# A helical minibinder against NTF2-related export protein 2-like

Target, NTF2-related export protein 2-like from Pancrustacea (possibly a single domain): MSVLELKDDKSLNTEATVTAQEFVKKFYEVLDKRRHTLSKLYLDTGTLVWNGNSVTGADAIQAFLETLPTSEHTVICVDAQAVSSAAVDAQTTVLIVVSGQVRLKNTTRSFQQHFMLTAQERKWKVVTDCFRFQELVS

Starting binder, 75 residues: HHHHHDDDDQRRLRRQLRRDDRETNRLFIRIGREYDRLRRLYAKTGDKKYLRQLARFRDRAGREWEQNFARQAAR

Predicted complex (target, then binder):
């Protein structure tokens, strides 16, 4: 069930990848350095699942994340997929998978994060956000 | 012998992850409850003392989170 036309799959995924890379860079810049403005990146009704714990609403998501230590995220991989609405021939959804490491003061942990973005008023906003620390076996 | 070691390692990892999740969940609930209480008090009263209490709470919560993460990383 592709949301992309077969002829244009490669170019739509390329555009989604560029969008994802730009969004992810901004997201972690805001989270790490301007956390008090983070809610602006979410739909008012956006959701977060954080290590199995659910938070609903942009303001609540920001409030929760503000209780976490100051962070420094290092993105290692970003994968993206465009999902378009058939109703208006417009791309409105990008699915993003991020993997990387986050430094939380004296602790560094691997993580994976998934975003579903939609365009609202010419801005990309988070519809769903799923974050989990990844335990790496070594 | 090889198969037995892999099964033990998987069981140990799963137990550790469940413990970490429970600890994280307990902390999530406790911190969330208190932070929401302070946020509601500020929204209700407009009293700026709650802004100072929210800031102090964030500092304390951050240390509690860091301790939780450090314990998990040390295992």
């Amino acid at each position: 069930m592709s949301v992309l036309e077969l002829k244009d799959d490669k170019s739509l995924n390329t555009e989604a990848t560029v969008t994802a890379q730009e969004f992810v860079k901004k997201f972690y810049e805001v989270l790490d350095k301007r956390r008090h403005t983070l809610s602006k990146l979410y739909l008012d009704t956006g959701t977060l699942v954080w290590n199995g714990n659910s938070v609903t609403g942009a303001d609540a998501i920001q409030a929760f994340l503000e209780t976490l230590p100051t962070s420094e995220h290092t993105v290692i991989c970003v994968d993206a997929q465009a999902v378009s609405s058939a109703a208006v021939d417009a791309q409105t959804t990008v699915l993003i998978v991020v993997s990387g490491q986050v430094r939380l003061k004296n602790t560094t942990r691997s993580f994976q994060q998934h975003f579903m973005l939609t365009a609202q008023e010419r801005k990309w906003k988070v519809v769903t956000d799923c974050f989990r620390f990844q335990e790496l076996v070594s | 012998h090889h198969h037995h070691h892999d099964d033990d390692d998987q069981r140990r990892l799963r137990r550790q992850l469940r413990r970490d999740d429970r600890e994280t969940n307990r902390l999530f609930i406790r911190i969330g409850r208190e932070y929401d209480r302070l946020r509601r008090l500020y929204a209700k009263t407009g009293d700026k003392k709650y802004l100072r209490q929210l800031a102090r709470f964030r500092d304390r919560a951050g240390r509690e989170w860091e301790q939780n993460f450090a314990r998990q990383a040390a295992r």

The site spanned a target helix (Ala63 to Thr67), the following loop (Leu68, Pro69) and nearby strands bearing Trp50, Asn53, Val55, Arg132 and Phe133. Two binder helices lay across it, the first contributing residues from Leu17 to Arg39 and the second from Arg58 to Gln72.

Nothing was measured: all structures and effects on binding are a model's predictions. A script chose the mutations, and each design was compared with the best one so far, called the parent.

## Helix 1 and the target strands

The first design was L17A/G62A. Binder Leu17 had rested against target Glu135, while Gly62 shared a backbone hydrogen bond with target Thr67. By the model, this design was far less likely to bind. Ala62 kept the bond, but Ala17 made no steady contact, the pose shifted, and binder Tyr35 lost its hydrogen bond to target Glu66. Shortening the leucine may have loosened one end of the interface.

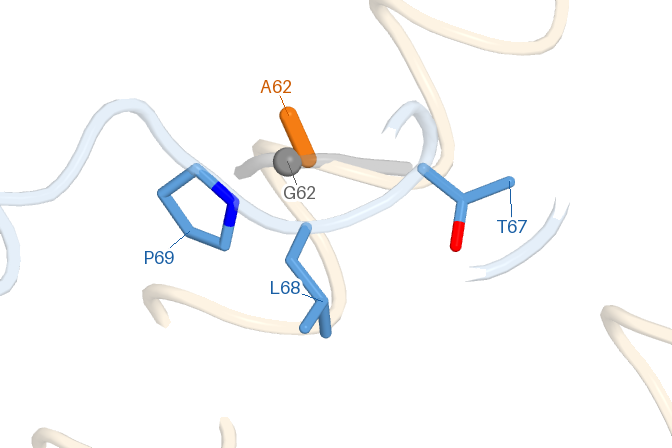
G62A beside target Thr67, Leu68 and Pro69, with the old side chain in gray, the new in orange and target residues in blue. These views use one predicted model apiece and draw its polar contacts as dashes; the description keeps to bonds found in a majority of the models.

D21M/F28D/R39K altered the binder's salt bridge to target Arg132, its ring against target Asn53, Val55 and Phe64, and its contact with target Ala63, respectively. The model rated binding much less likely and could not place the binder reliably. Losing an ion pair and putting a carboxylate on a largely nonpolar patch were both plausible costs.

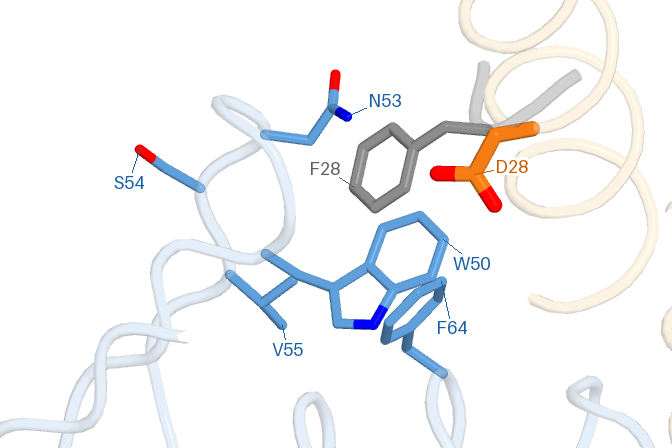
F28D, overlaid on the parent's pose, with target Trp50, Asn53, Val55 and Phe64.

Next came N25G/W65Y. Binder Asn25 had hydrogen-bonded to target Asn53; Trp65 had lain against target Trp50, Leu68 and Pro69 and hydrogen-bonded to Thr67. The predicted chance of binding fell sharply, with no dependable pose. Glycine offers no side-chain bond and destabilizes helices, and tyrosine covers less surface than tryptophan, so either could have contributed.

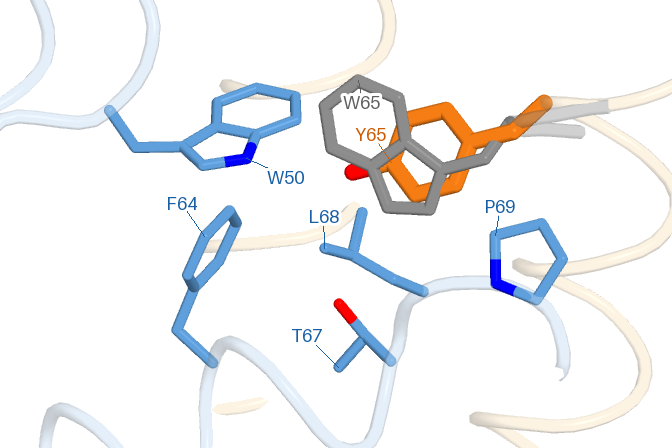
W65Y in the parent's pose, near target Trp50, Thr67, Leu68 and Pro69.

T24I/N25S changed the binder threonine touching target Trp50 and its neighbor, the partner of target Asn53. Binding became far less likely, by the model. The binder's position was uncertain; the bulkier isoleucine may have fitted poorly beside the target's indole ring.

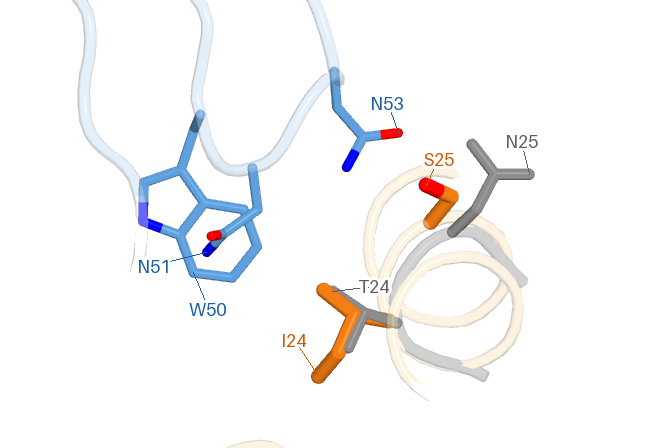
T24I/N25S, overlaid on the parent's pose, with target Trp50, Asn51 and Asn53.

D20N/N25S paired that serine with a mutation at binder Asp20, which had no steady target contact. The model judged this design much less likely to bind. Ser25 still bonded to target Asn53 and Asn20 stayed out of contact, yet the pose moved and binder Gly62 lost its backbone bond to target Thr67. The local contacts did not explain the shift.

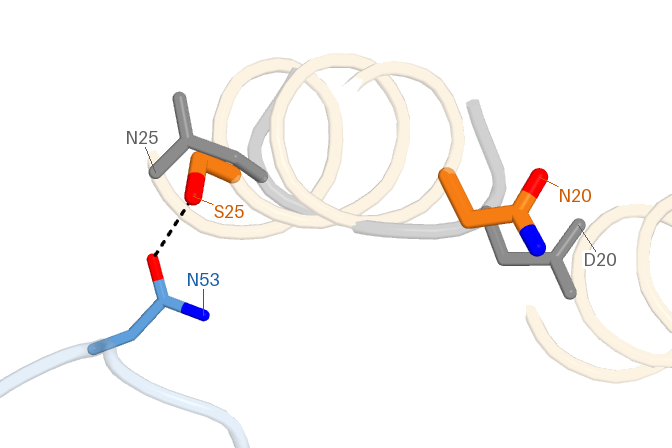
D20N/N25S with target Asn53.

In N25T/F28M/R58Q, the binder residues replaced had met target Asn53, the patch around Val55 and Phe64, and Glu66, respectively. The result was far less likely to bind in the model, which settled on no clear arrangement. Flexible methionine may have been a poor substitute for a flat ring, although the other mutations could also have mattered.

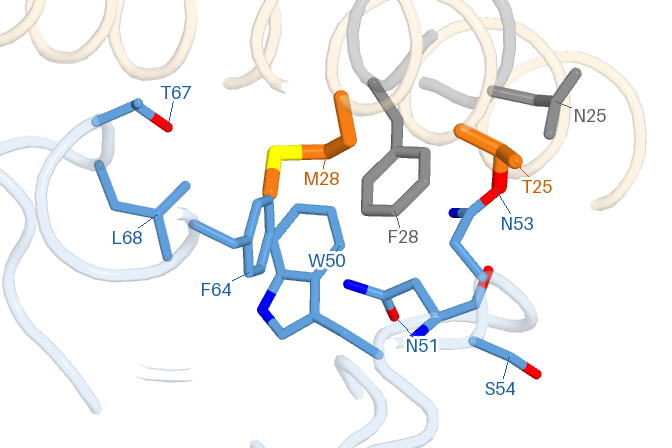
N25T/F28M in the parent's pose, near target Trp50, Asn53 and Phe64.

## The aromatic contacts

L17K/W65Y replaced the binder leucine at target Glu135 and the tryptophan over target Trp50, Leu68 and Pro69. Binding was predicted to be much less likely, and no trustworthy pose emerged. Any attraction between lysine and Glu135 was apparently insufficient, and a second setback with Tyr65 suggested that the larger ring mattered.

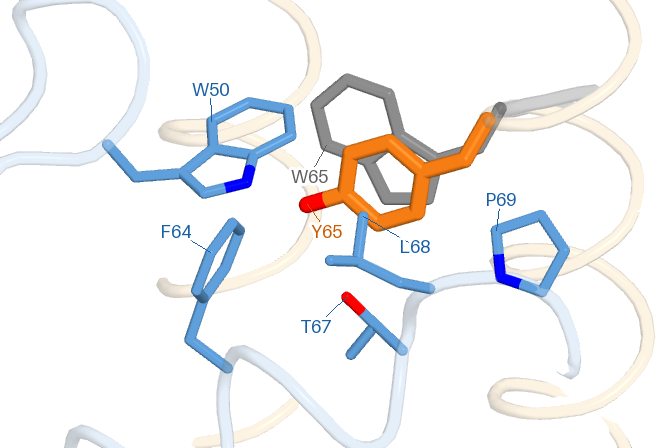
W65Y, overlaid on the parent's pose, with target Trp50, Leu68 and Pro69.

Y35K/G62Y/F69A involved both helices. Binder Tyr35 had touched target Ala63 and Thr67 and bonded to Glu66, Gly62 had bonded to Thr67, and Phe69 had sat among target Trp50, Pro69, Leu104 and Phe133. By the model, the design was far less likely to bind. It docked differently: Lys35 bonded to the backbone of target Ala82, Tyr62 met target Met116, and Ala69 met target Cys130. Removing the original rings while adding bulk at a close backbone approach probably spoiled the fit.

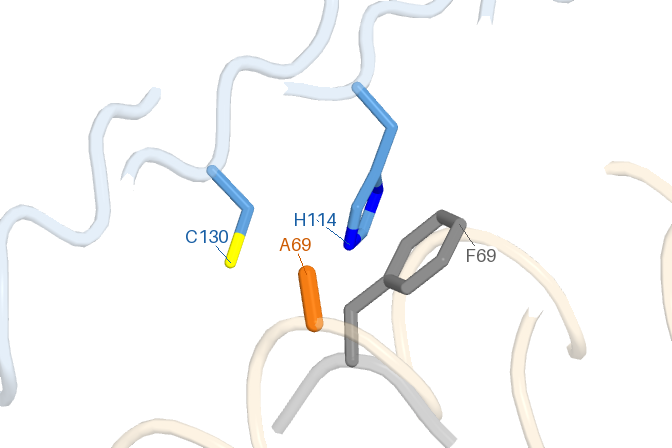
F69A near target His114 and Cys130, with the old binder laid onto the new pose.

F28L/R58P exchanged the binder ring beside target Val55 and Phe64 and the arginine against target Glu66. The modelled likelihood of binding dropped steeply, leaving the pose unresolved. Proline may have disrupted helix 2, so leucine could not be judged separately.

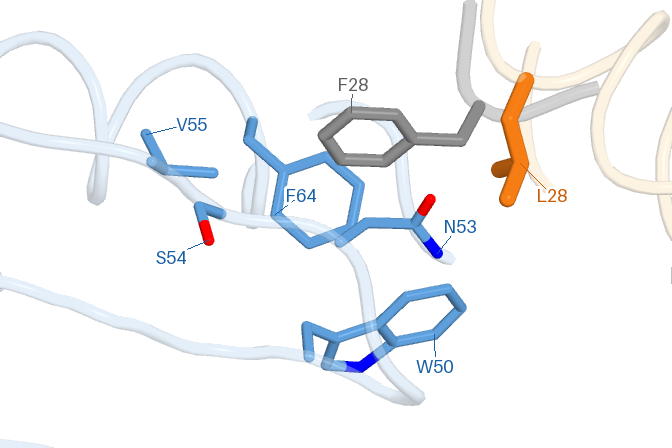
F28L in the parent's pose, near target Trp50, Asn53, Val55 and Phe64.

Y35Q/A70M changed the binder tyrosine lying along the target helix and an alanine that only grazed target Thr107. The model found binding much less likely and gave no reliable placement. Glutamine can hydrogen-bond, but perhaps lacked the broad face needed over target Ala63 and Thr67.

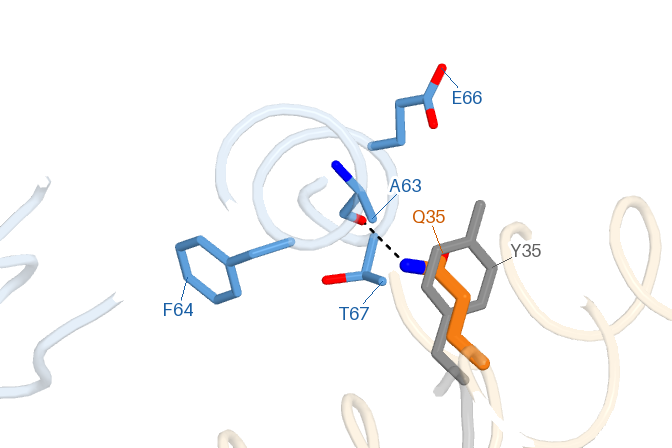
Y35Q with target Ala63, Phe64, Glu66 and Thr67.

F28L/Y35W/E66L altered both binder rings facing the target helix, plus binder Glu66, which had touched target Pro69 and Lys105. This design was far less likely to bind, by the model, and its docking was uncertain. Hydrophobicity alone seemed inadequate: the ring positions changed shape, and an acid beside a target lysine disappeared.

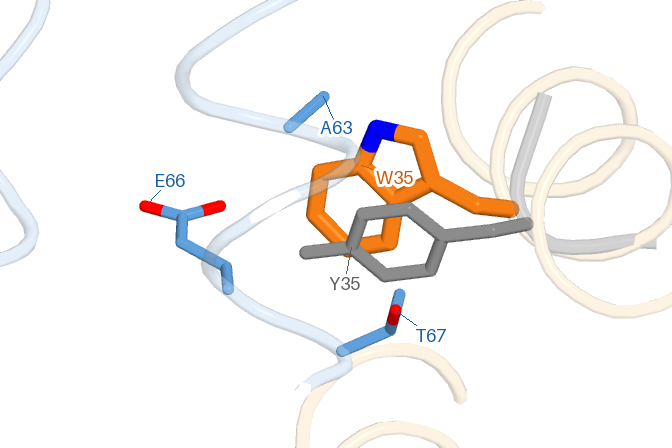
Y35W, overlaid on the parent's pose, with target Ala63, Glu66 and Thr67.

## Helix 2 and the surface around target Pro69

N25S/G62A combined mutations at the binder's hydrogen bonds to target Asn53 and the Thr67 backbone. By the model, it was more likely to bind, and it became the parent. Both bonds survived, and Ala62 added contact with target Pro69. Its methyl group may have filled a small gap and steadied the helix. Each mutation had appeared in poorer designs, however, so the gain belonged to the combination.

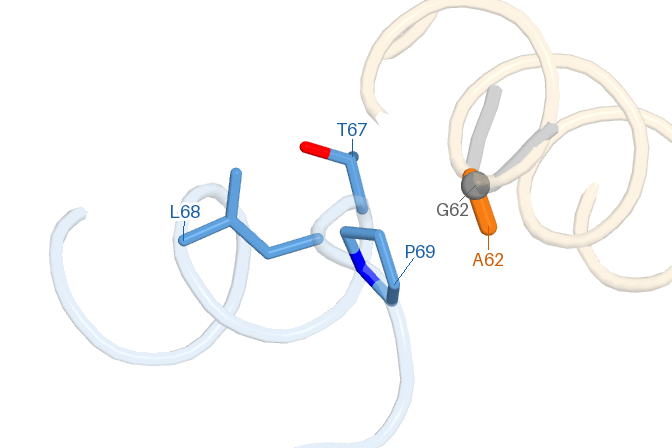
G62A with target Thr67, Leu68 and Pro69.

L17A/R58K, made on this new parent, shortened the binder side chains touching target Glu135 and Glu66. Predicted binding became much less likely. Ala17 still reached Glu135, Lys58 formed a salt bridge with Glu66, and binder Phe28 gained contact with target Trp50. But binder Tyr35 lost its bond to target Glu66, Arg39 left target Ala63, and Ala62 left target Pro69. These scattered losses may have outweighed the new ion pair.

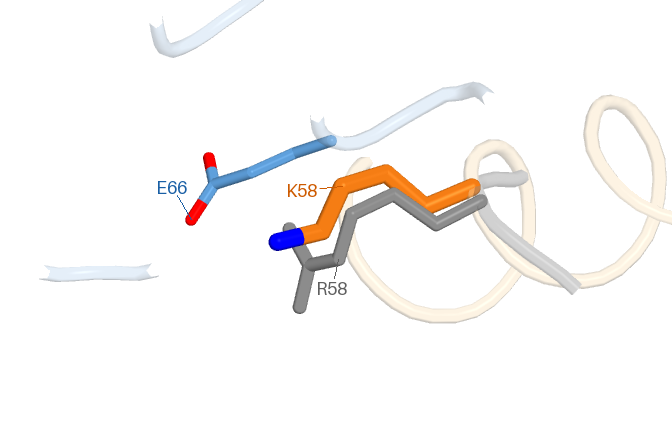
R58K with target Glu66.

F28D/W65F replaced the binder rings over target Val55 and Phe64 and over target Leu68 and Pro69. The model considered the design far less likely to bind. In a different pose, Asp28 touched target Leu95 and bonded to His114, while Phe65 lay against target His114 and Cys130. The original site probably depended on the nonpolar surface that was removed.

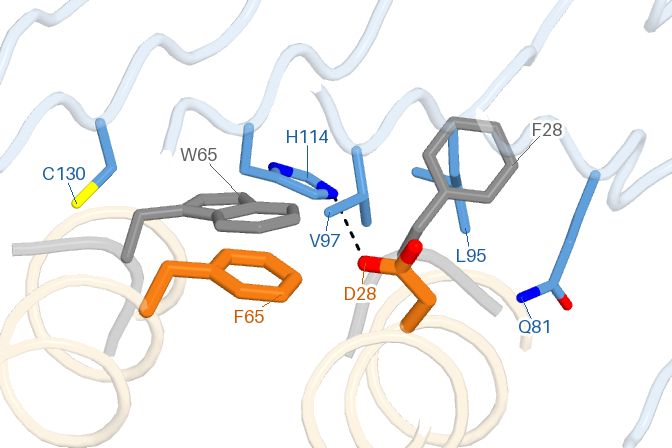
F28D/W65F near target Leu95, His114 and Cys130, with the old binder laid onto the new pose.

F28L/E66D/F69L changed binder Phe28 at the Val55 patch of the target, Glu66 beside target Pro69 and Lys105, and Phe69 in the hollow between target Trp50 and Phe133. Binding was much less likely, by the model. The binder relocated: both leucines met target His114, Leu69 also reached target residues including Cys130 and Phe131, and Asp66 touched target Val49 and formed a salt bridge with Arg132. Leucines apparently could not hold the original pose as the rings had.

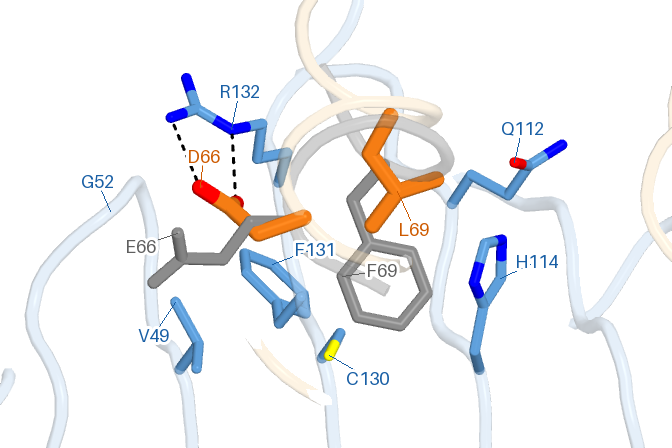
E66D/F69L near target Val49, His114, Cys130 and Arg132, with the old binder laid onto the new pose.

S25I/E66Q removed the binder hydroxyl bonded to target Asn53 and the charge near target Lys105. The model put the chance of binding far lower and offered no convincing pose. Isoleucine's side chain cannot hydrogen-bond, and neutral glutamine may have lost a useful attraction.

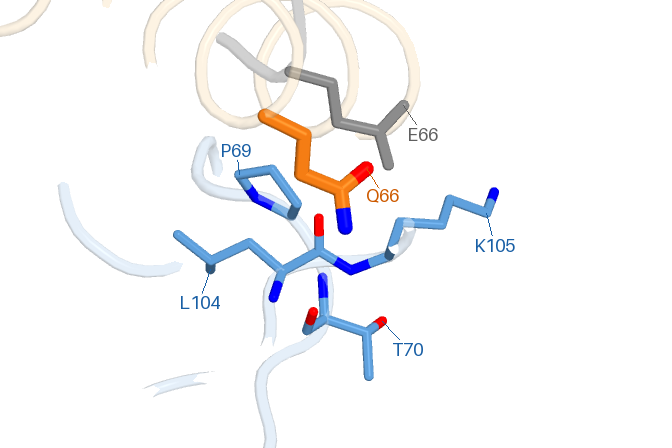
E66Q in the parent's pose, near target Pro69, Leu104 and Lys105.

## Along the target helix

F28E/Y35N/A70L replaced the binder rings against target Phe64 and Thr67, along with the alanine at the edge of target Thr107. The design was predicted to be far less likely to bind, with no well-defined placement. As with Asp28, an acid probably suited the nonpolar patch poorly, and Asn35 offered little packing surface.

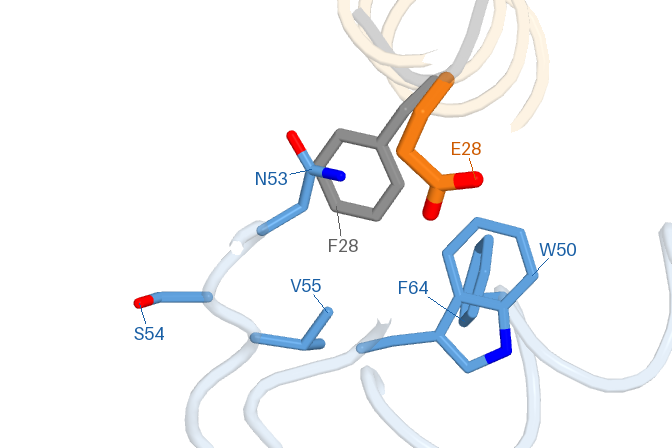
F28E, overlaid on the parent's pose, with target Trp50, Asn53, Val55 and Phe64.

G32Q/D36N/E66D changed binder Gly32 and Asp36, neither in steady contact, and Glu66 beside target Pro69 and Lys105. It was more likely to bind, by the model, and was carried forward as the parent. Gln32 reached target Phe64, Asn36 stayed out of contact, and Asp66 preserved the earlier contacts, though binder Tyr35 lost its bond to target Glu66. Added packing and the removal of a helical glycine may have helped, but no mutation was isolated.

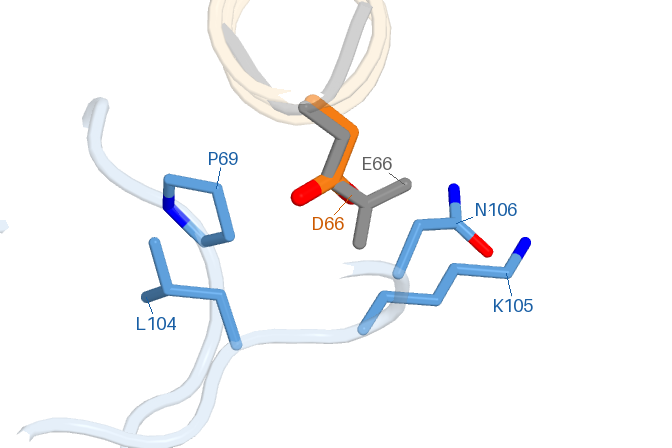
E66D with target Pro69, Leu104, Lys105 and Asn106.

L17I/R58E revisited the binder residues against target Glu135 and Glu66. The model rated it less likely to bind than its parent. Ile17 kept the Glu135 contact, whereas Glu58 brought a negative charge close to target Glu66, making repulsion the likelier cause.

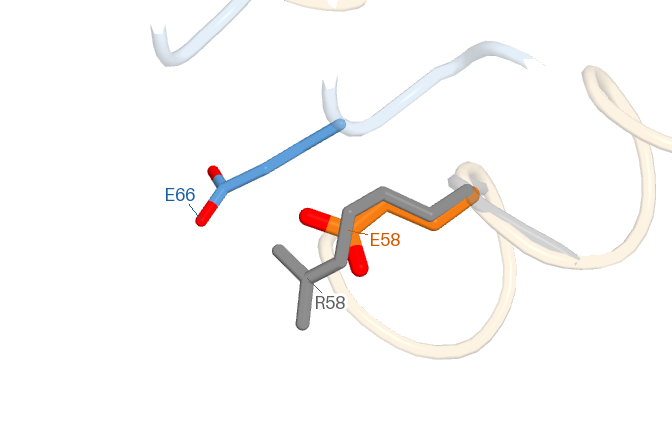
R58E with target Glu66.

## The resulting complex

The best design carried N25S/G32Q/D36N/G62A/E66D. By the model, it was far more likely to bind than the starting binder, and its interface was predicted with confidence.

Final binder: HHHHHDDDDQRRLRRQLRRDDRETSRLFIRIQREYNRLRRLYAKTGDKKYLRQLARFRDRAAREWDQNFARQAAR

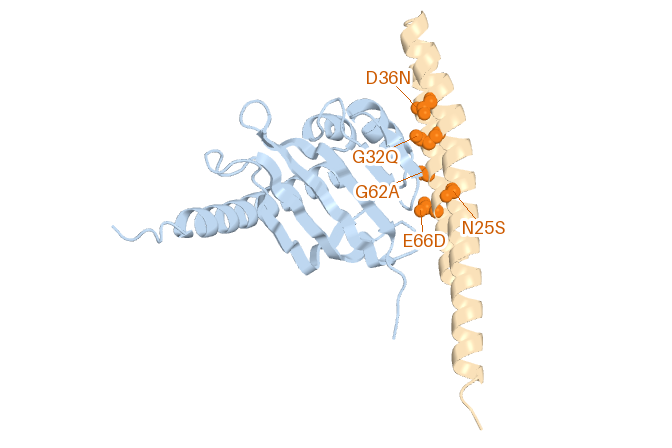
The final complex, with the target in pale blue, the binder in pale orange and side chains that differ from the start as orange spheres.

## What the target wants

The predictions favored an aromatic core on the binder. Phe28, Trp65 and Phe69 gathered around target Trp50 and covered the neighboring nonpolar surface, while Tyr35 lay on target Ala63 and Thr67. Every design that replaced one of these fared much worse, although each carried other mutations too. Tyr35's packing seemed more important than its hydrogen bond, which the best design lacked.

Around that core, the model favored a small hydrogen-bonding serine at binder position 25 for target Asn53, together with alanine at 62 against target Thr67 and Pro69. Glutamine at 32, reaching target Phe64, and aspartate at 66, near target Lys105, were favored as a set with Asn36. Binder Leu17, Asp21, Thr24 and Arg58 were best retained, facing target Glu135, Arg132, Trp50 and Glu66, respectively.

The predictions argued against shrinking the binder's rings, placing acids at 28 or 58, adding a large side chain at 62, or introducing glycine or proline within the helices. They favored modest additions that preserved the existing pose.